Side-chain substitutions in a nanobody against a glutathione S-transferase domain protein

The target was a glutathione S-transferase C-terminal domain-containing protein from Gammaproteobacteria. Its sequence, possibly a single domain of that protein, was: MNILTPWAKASCSPPGERRWACLTRQALGDGMLDAAMLARYEGLVRHPKLQSEAWYKAQLEKIHAALDEIERQADILEALPLEIGTLTLGCALGYLDFRFPELDWRRDHPQAERWFAKFDHQPAMAATRPHV

The starting binder was a 118-residue nanobody: QVQLVESGGGLVRPGGSLRLSCAASGSIFGMLDLGWYRQAPGKQRELVARISVLDRTNYADSVKGRFTISRDNAKNAVYLQMNSLKPEDTAVYYCNAELPGYAGVDYWGQGTQVTVSS

This is the structural model for those sequences.
């Protein structure tokens, strides 16, 4: 199921490198969401005797790498509009708040935290927050 | 089910050192975030140090540079090396474990007393 279907049609308006960067941000956010869901699948669905510590850790490593990259580019994100790239990153961070609160992703990512706090209050983000 | 048992507490003079250990039971130890919290009489329990499943560490400002958290997944153990102890470090120290991605699933030990006194 593609919960981002309404935002999958949001354009990365500028051609060239700006469009490429926007699509790359979409891929980064999608990758972080996938890793988070795979980590939860390992614990929630897979039988305890079949669980893989190494595979679980690899998913967490992908989450942390994505967080580090969002932190690195946070100043750029603050200058960008709501588009598929920034929306996908915001949805991914919101998902971590919902399902991985113990990760406390903000501690080592203060610039990403600043961007997300501003971004999270937009009405479109409220409509996209995951829930059970 | 994970069970946690702390050890290594005791009485030490200011400037001294102690090493706390927490032994964990269970097959999922390598999937757990681990930590030490402390509670002084009349105070709320506070974070001292945490170490993630990926060995990322986090310390309370009051203990940075003096305390070191480490884990040994082969022994199912987490440690807190406490150096340059001060009277304000006096508290019951608790071992904590959490499973990332499973909010509300955490485990606590019964605690070990650390007293720093002349």
């Amino acid at each position: 199921m593609n919960i981002l279907t309404p935002w999958a049609k949001a354009s990365c308006s500028p051609p060239g490198e700006r469009r490429w960067a926007c699509l790359t941000r979409q891929a980064l956010g999608d990758g972080m969401l996938d890793a988070a869901m795979l980590a939860r699948y390992e614990g929630l669905v897979r039988h305890p005797k079949l669980q893989s510590e190494a595979w679980y850790k690899a998913q967490l490593e992908k989450i942390h790498a994505a967080l580090d990259e969002i932190e690195r580019q946070a100043d750029i994100l603050e200058a960008l509009p709501l588009e598929i790239g920034t929306l996908t990153l915001g949805c991914a961070l919101g998902y971590l708040d919902f399902r991985f609160p113990e990760l406390d992703w903000r501690r080592d990512h203060p610039q990403a935290e600043r961007w997300f706090a501003k971004f999270d209050h937009q009405p479109a983000m409220a409509a996209t927050r995951p829930h059970v | 089910q994970v069970q946690l048992v702390e050890s290594g507490g005791g009485l030490v003079r200011p400037g001294g050192s102690l090493r706390l250990s927490c032994a964990a039971s269970g097959s999922i130890f390598g999937m757990l975030d681990l930590g030490w919290y402390r509670q002084a009489p009349g105070k709320q329990r506070e974070l001292v140090a945490r170490i993630s499943v990926l060995d990322r560490t986090n310390y309370a400002d009051s203990v940075k540079g003096r305390f070191t958290i480490s884990r040994d997944n082969a022994k199912n153990a987490v440690y807190l090396q406490m150096n340059s102890l001060k009277p304000e470090d006096t508290a019951v120290y608790y071992c904590n474990a959490e499973l990332p991605g499973y909010a509300g699933v955490d485990y606590w030990g019964q605690g070990t007393q650390v007293t720093v006194s002349s």

Numbering ran sequentially along each chain, without an antibody numbering scheme. All structures and binding outcomes were computed, and none was measured in a laboratory.

The site was largely helical, with hydrophobic target side chains such as Leu44, Tyr56 and Leu60 set among charged ones such as Arg40, Glu53, Lys57 and Glu102. Of the nanobody's three binding loops, CDR1 lay against target Gln51, Glu53 and Tyr56, CDR2 followed the helix from Lys57 to Asp68, and CDR3 reached Arg40, Leu44, Tyr56, Pro101 and Glu102. Each mutant was made from the template, meaning the best design up to that point, and was compared with it.

As a result of Tyr102→Asn in CDR3, predicted affinity decreased. The tyrosine had rested against target Leu44, whereas the mutant could not be placed reliably on the target. A short, polar amide was plausibly a poorer partner for leucine. The template stayed unchanged.

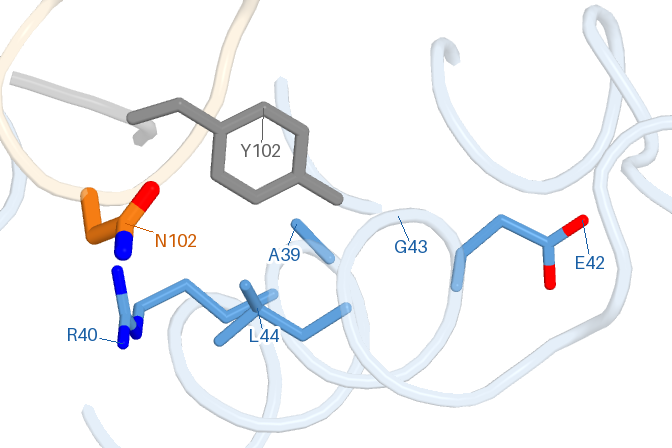
Tyr102→Asn laid onto the template's pose near target Arg40, Gly43 and Leu44, with the old side chain gray, the new one orange and target residues blue. Dashes in these pictures mark polar contacts in a single prediction; the description keeps to bonds found in a majority of the models.

Put simply, Tyr102→Ala was predicted to make the nanobody stick less tightly. No dependable binding arrangement emerged, and the substitution was dropped. Like asparagine, alanine removed the ring beside target Leu44, suggesting that the starting interface relied on that contact.

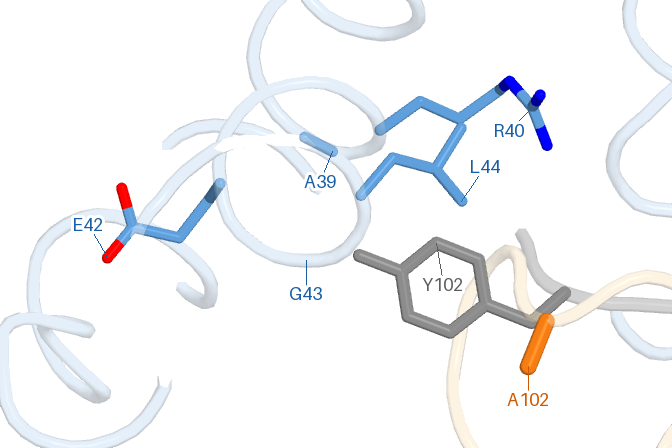
Tyr102→Ala laid onto the template's pose near target Arg40, Gly43 and Leu44.

Gly30→Pro/Asp33→Ala in CDR1, compared with the template, was predicted to preserve affinity. Binder Gly30 had only grazed target Glu53 and Lys57, and proline settled against Glu53. Binder Asp33 had brushed target Glu102, while alanine made no consistent contact. The two changes may have been minor or may have offset each other, and neither was kept.

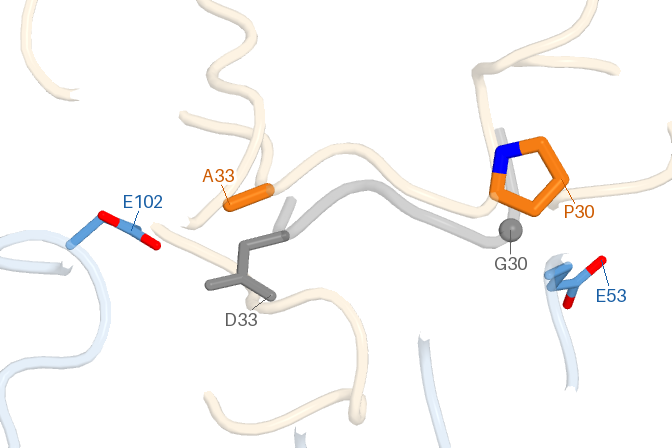
Gly30→Pro/Asp33→Ala with target Glu53 and Glu102.

For Gly101→Leu/Ala103→Phe in CDR3, the computed binding verdict was unfavorable. The backbone of binder Gly101 had hydrogen-bonded to target Arg40 and Glu102, and Ala103 had touched target Pro101. The mutant's placement was uncertain, and it was set aside. Two bulky side chains may have crowded a closely fitted loop, although neither could be blamed alone.

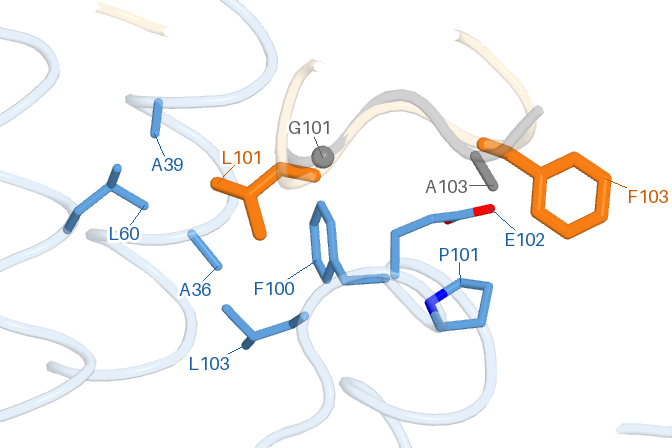
Gly101→Leu/Ala103→Phe with target Ala39, Phe100, Pro101 and Glu102.

Modeling suggested that, upon Met31→Tyr in CDR1, the nanobody lost affinity. Methionine had fitted among target Gln51, Glu53 and Tyr56, but the mutant found no convincing fit. A rigid ring was perhaps less able than a flexible chain to follow that surface, and methionine was retained.

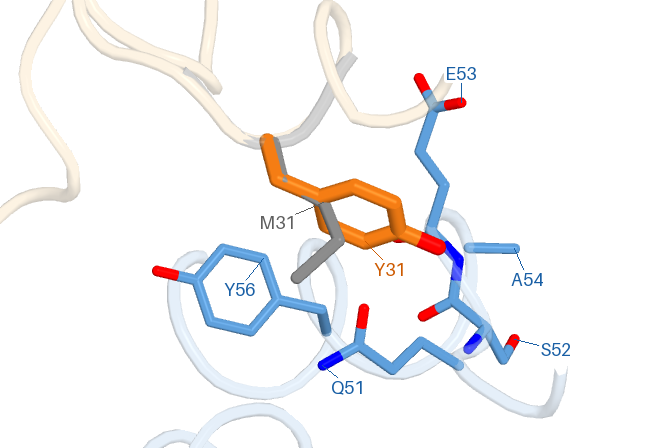
Met31→Tyr laid onto the template's pose near target Gln51, Glu53 and Tyr56.

As a result of Arg56→Tyr/Pro100→Ala, expected affinity fell. In CDR2, Arg56 had lain against target His64 and formed a salt bridge with Asp68. In CDR3, Pro100 had met target Tyr56 through both packing and a backbone hydrogen bond. The mutant had no reliable docking position and was discarded. Losing the charge, the proline's rigidity or both could have been responsible.

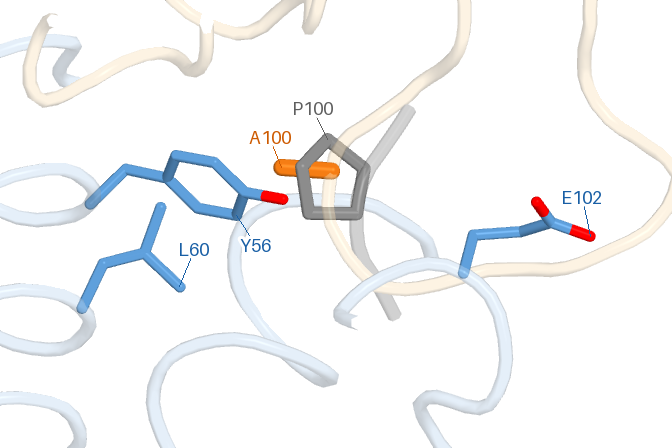
Pro100→Ala with target Tyr56, Leu60 and Glu102.

In short, Leu54→Lys/Tyr102→Asp loosened the nanobody's predicted hold. Leu54 in CDR2 had nestled among target Lys57, Leu60, Glu61 and His64, while binder Tyr102 had covered target Leu44. New contacts could not be assigned with confidence. Burying charges carries a cost in lost hydration, which may have applied at either position, and the template stood.

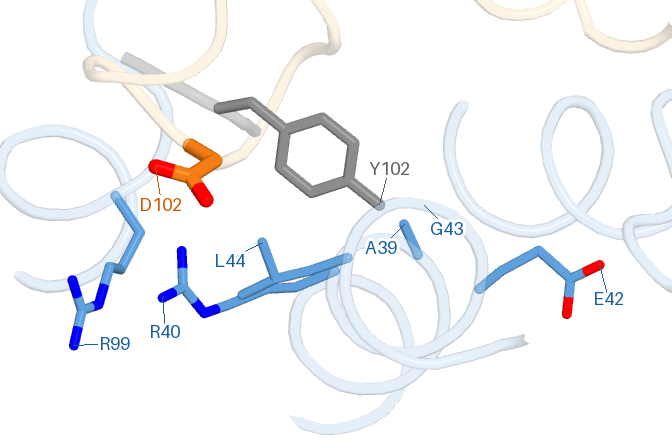
Tyr102→Asp with target Arg40, Glu42, Leu44 and Arg99.

Asp33→Thr/Ala103→Pro, compared with the template, was predicted to enhance affinity. Where aspartate had scarcely reached target Glu102, threonine hydrogen-bonded to it and packed against it. Proline kept alanine's contact with target Pro101 and added target Arg99. Removing a negative charge near a glutamate and stiffening CDR3 were both plausible benefits, but their contributions were not separated. This mutant became the template.

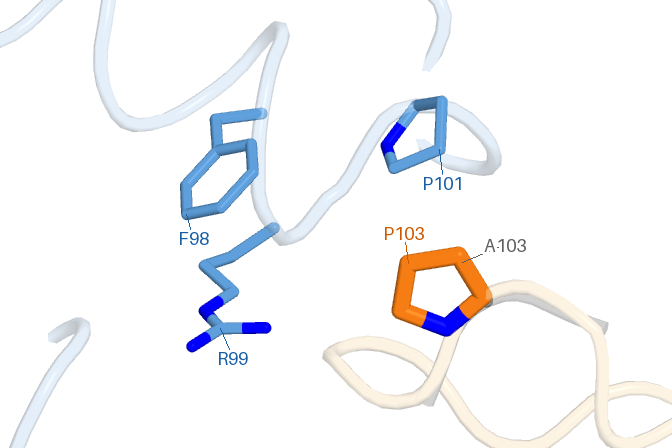
Ala103→Pro with target Phe98, Arg99 and Pro101.

For Tyr102→Phe, the modeled binding verdict was favorable. In the current template, the tyrosine lay against target Arg40, Gly43 and Leu44 and hydrogen-bonded to the backbones of Arg40 and Leu44. Phenylalanine kept the packing without the hydrogen bonds. The contacts alone did not explain the gain, though the hydroxyl may have cost more to strip of water than its bonds repaid. Phe102 was carried forward.

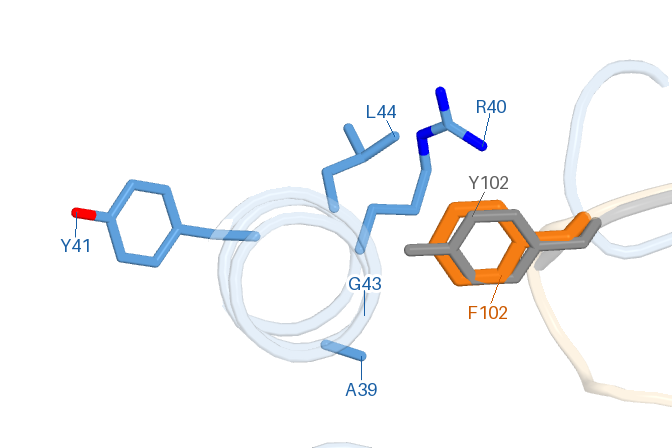
Tyr102→Phe with target Arg40, Gly43 and Leu44.

Modeling suggested that, upon Leu99→Tyr/Pro100→Arg in CDR3, the nanobody lost a great deal of affinity. Binder Leu99 had only skimmed target Tyr56, but Pro100 had sat among target Tyr56, Leu60, Phe100 and Glu102, with its backbone bonded to Tyr56. The mutant gave no trustworthy complex and was dropped. A long, charged arginine probably suited that largely hydrophobic patch poorly, although the new tyrosine could also have contributed.

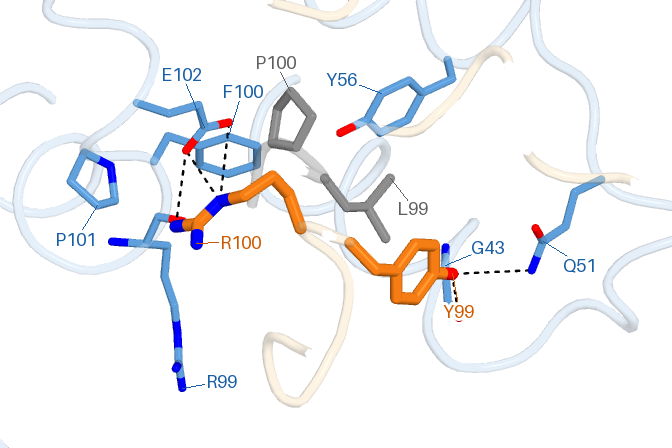
Leu99→Tyr/Pro100→Arg with target Gln51, Tyr56, Phe100 and Glu102.

As a result of Leu99→Arg, predicted affinity increased. Leucine's marginal contact with target Tyr56 gave way to a hydrogen bond with target Gln51, presumably because arginine offered both reach and donor groups. Elsewhere, binder Ile28 gained contact with target Pro48, binder Val53 met target Tyr56, and Asn73 in the nanobody framework hydrogen-bonded to target Glu53. The benefit may therefore have been spread across the interface. Arg99 joined the template.

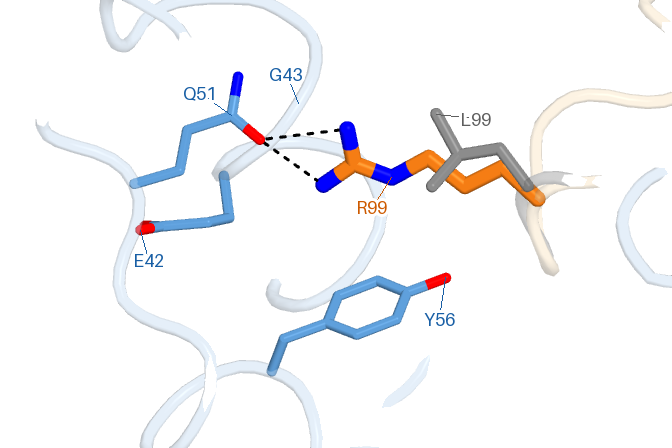
Leu99→Arg with target Glu42, Gly43, Gln51 and Tyr56.

Put simply, Phe102→Ser was expected to leave the nanobody sticking about as tightly as before. Serine gave up the ring's packing and only brushed target Leu44 and Arg99, while other contacts rearranged. Binder Arg99 moved its hydrogen bond from target Gln51 to the Gly43 backbone, binder Ile28 shifted from target Pro48 to Gln51, and binder Met31 gained target Glu42. Binder Ser27 lost its bond to the target Pro48 backbone. Since small residues at 102 had fared worse in the starting design, the intervening substitutions may have made the ring dispensable. The template kept phenylalanine.

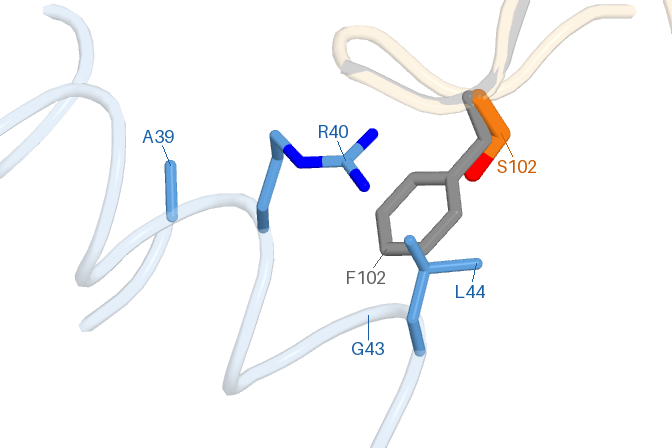
Phe102→Ser with target Arg40, Gly43 and Leu44.

Thr33→Asn, compared with the template, was predicted to maintain affinity. Threonine had packed against target Glu102 and hydrogen-bonded to it, whereas asparagine bonded to its backbone. Binder Pro103 also gained contact with that glutamate, and Pro100 lost its packing against target Tyr56. One neutral hydrogen-bonding side chain apparently served about as well as the other, and threonine stayed.

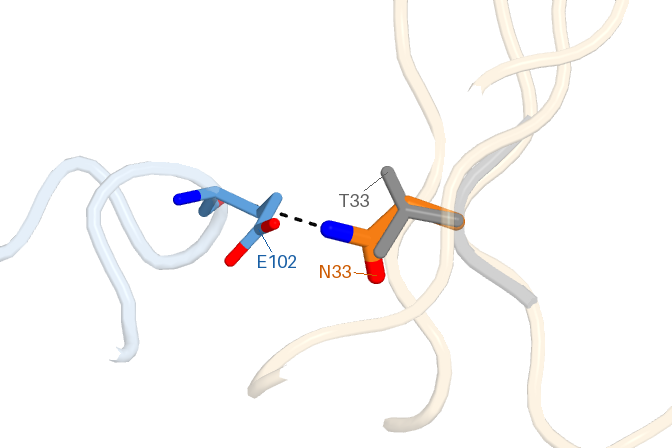
Thr33→Asn with target Glu102.

For Met31→Lys/Arg99→Lys, the predicted binding verdict was strongly unfavorable. Binder Lys31 hydrogen-bonded to target Gln51 and still touched Tyr56, but lacked methionine's packing against Gln51 and Glu53. Binder Lys99 lost arginine's bond to Gln51 and merely grazed target Gly43 and Tyr56. Contacts from binder Ser27, Asn73 and Glu98 to target Pro48, Glu53 and Glu102, respectively, also disappeared. The pair seemed to disturb the wider interface, with neither substitution isolated as the cause, and it was rejected.

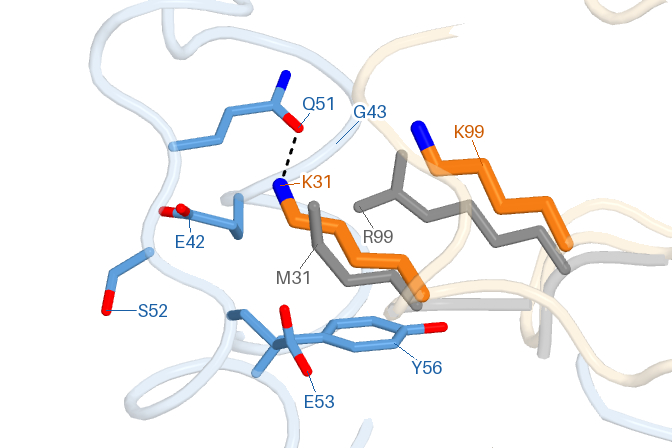
Met31→Lys/Arg99→Lys with target Gly43, Gln51, Glu53 and Tyr56.

Modeling suggested that, upon Arg56→Tyr/Gly101→Ser, the nanobody suffered a large loss of affinity. Binder Arg56 had rested on target His64, and the Gly101 backbone had hydrogen-bonded to target Arg40 and the backbone of target Arg99. The mutant could not be positioned with confidence and was not adopted. Even a small side chain at 101 may have distorted the loop, but Arg56→Tyr had also appeared in an earlier unfavorable pair, so the cause remained open.

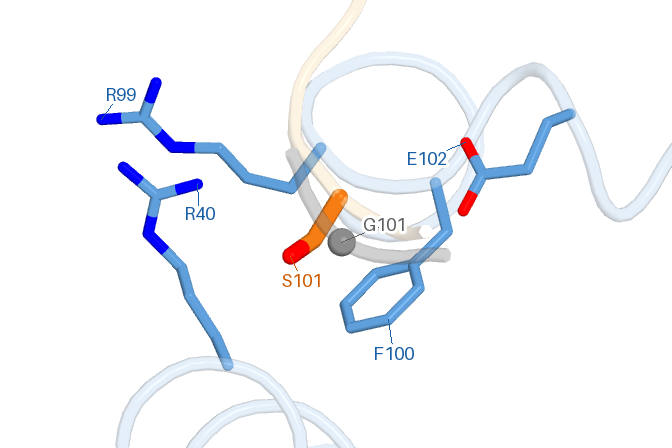
Gly101→Ser with target Arg40, Arg99, Phe100 and Glu102.

The best design overall carried Asp33→Thr/Leu99→Arg/Tyr102→Phe/Ala103→Pro. Its predicted binding was far better than that of the starting nanobody, with moderate confidence in the modeled interface. Its sequence was: QVQLVESGGGLVRPGGSLRLSCAASGSIFGMLTLGWYRQAPGKQRELVARISVLDRTNYADSVKGRFTISRDNAKNAVYLQMNSLKPEDTAVYYCNAERPGFPGVDYWGQGTQVTVSS

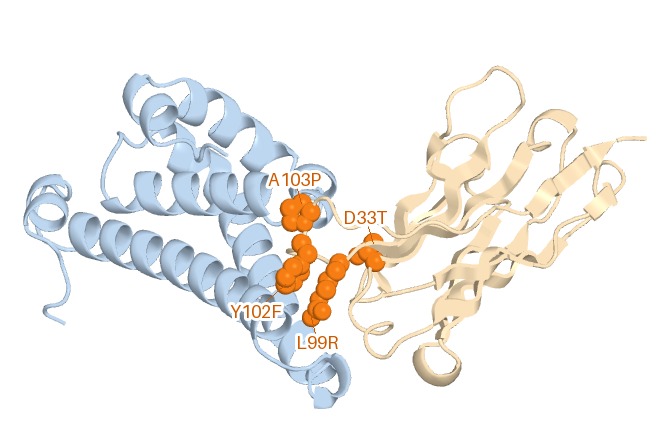
The whole final complex, with the target pale blue, the binder pale orange and the side chains that differ from the start shown as orange spheres.

Taken together, the predictions favored a closely fitted CDR3. Binder Arg99 donated a hydrogen bond to target Gln51, Pro100 occupied the patch around target Tyr56 and Leu60, and Gly101 supplied backbone hydrogen bonds. At binder position 102, phenylalanine was preferred to tyrosine against target Arg40, Gly43 and Leu44, although serine was tolerated in the improved interface. Binder Pro103, against target Arg99 and Pro101, was favored jointly with a neutral hydrogen-bonding residue at 33, where threonine or asparagine could engage target Glu102. Flexible Met31 and aliphatic Val53 and Leu54 provided the binder's packing along the target from Gln51 to His64.

The predictions argued against tyrosine at binder position 31 and, in the starting interface, against alanine or asparagine at 102. On the less direct evidence of paired substitutions, they also discouraged replacing binder Arg56, Pro100 or Gly101, putting lysine at 31, 54 or 99, and putting aspartate at 102.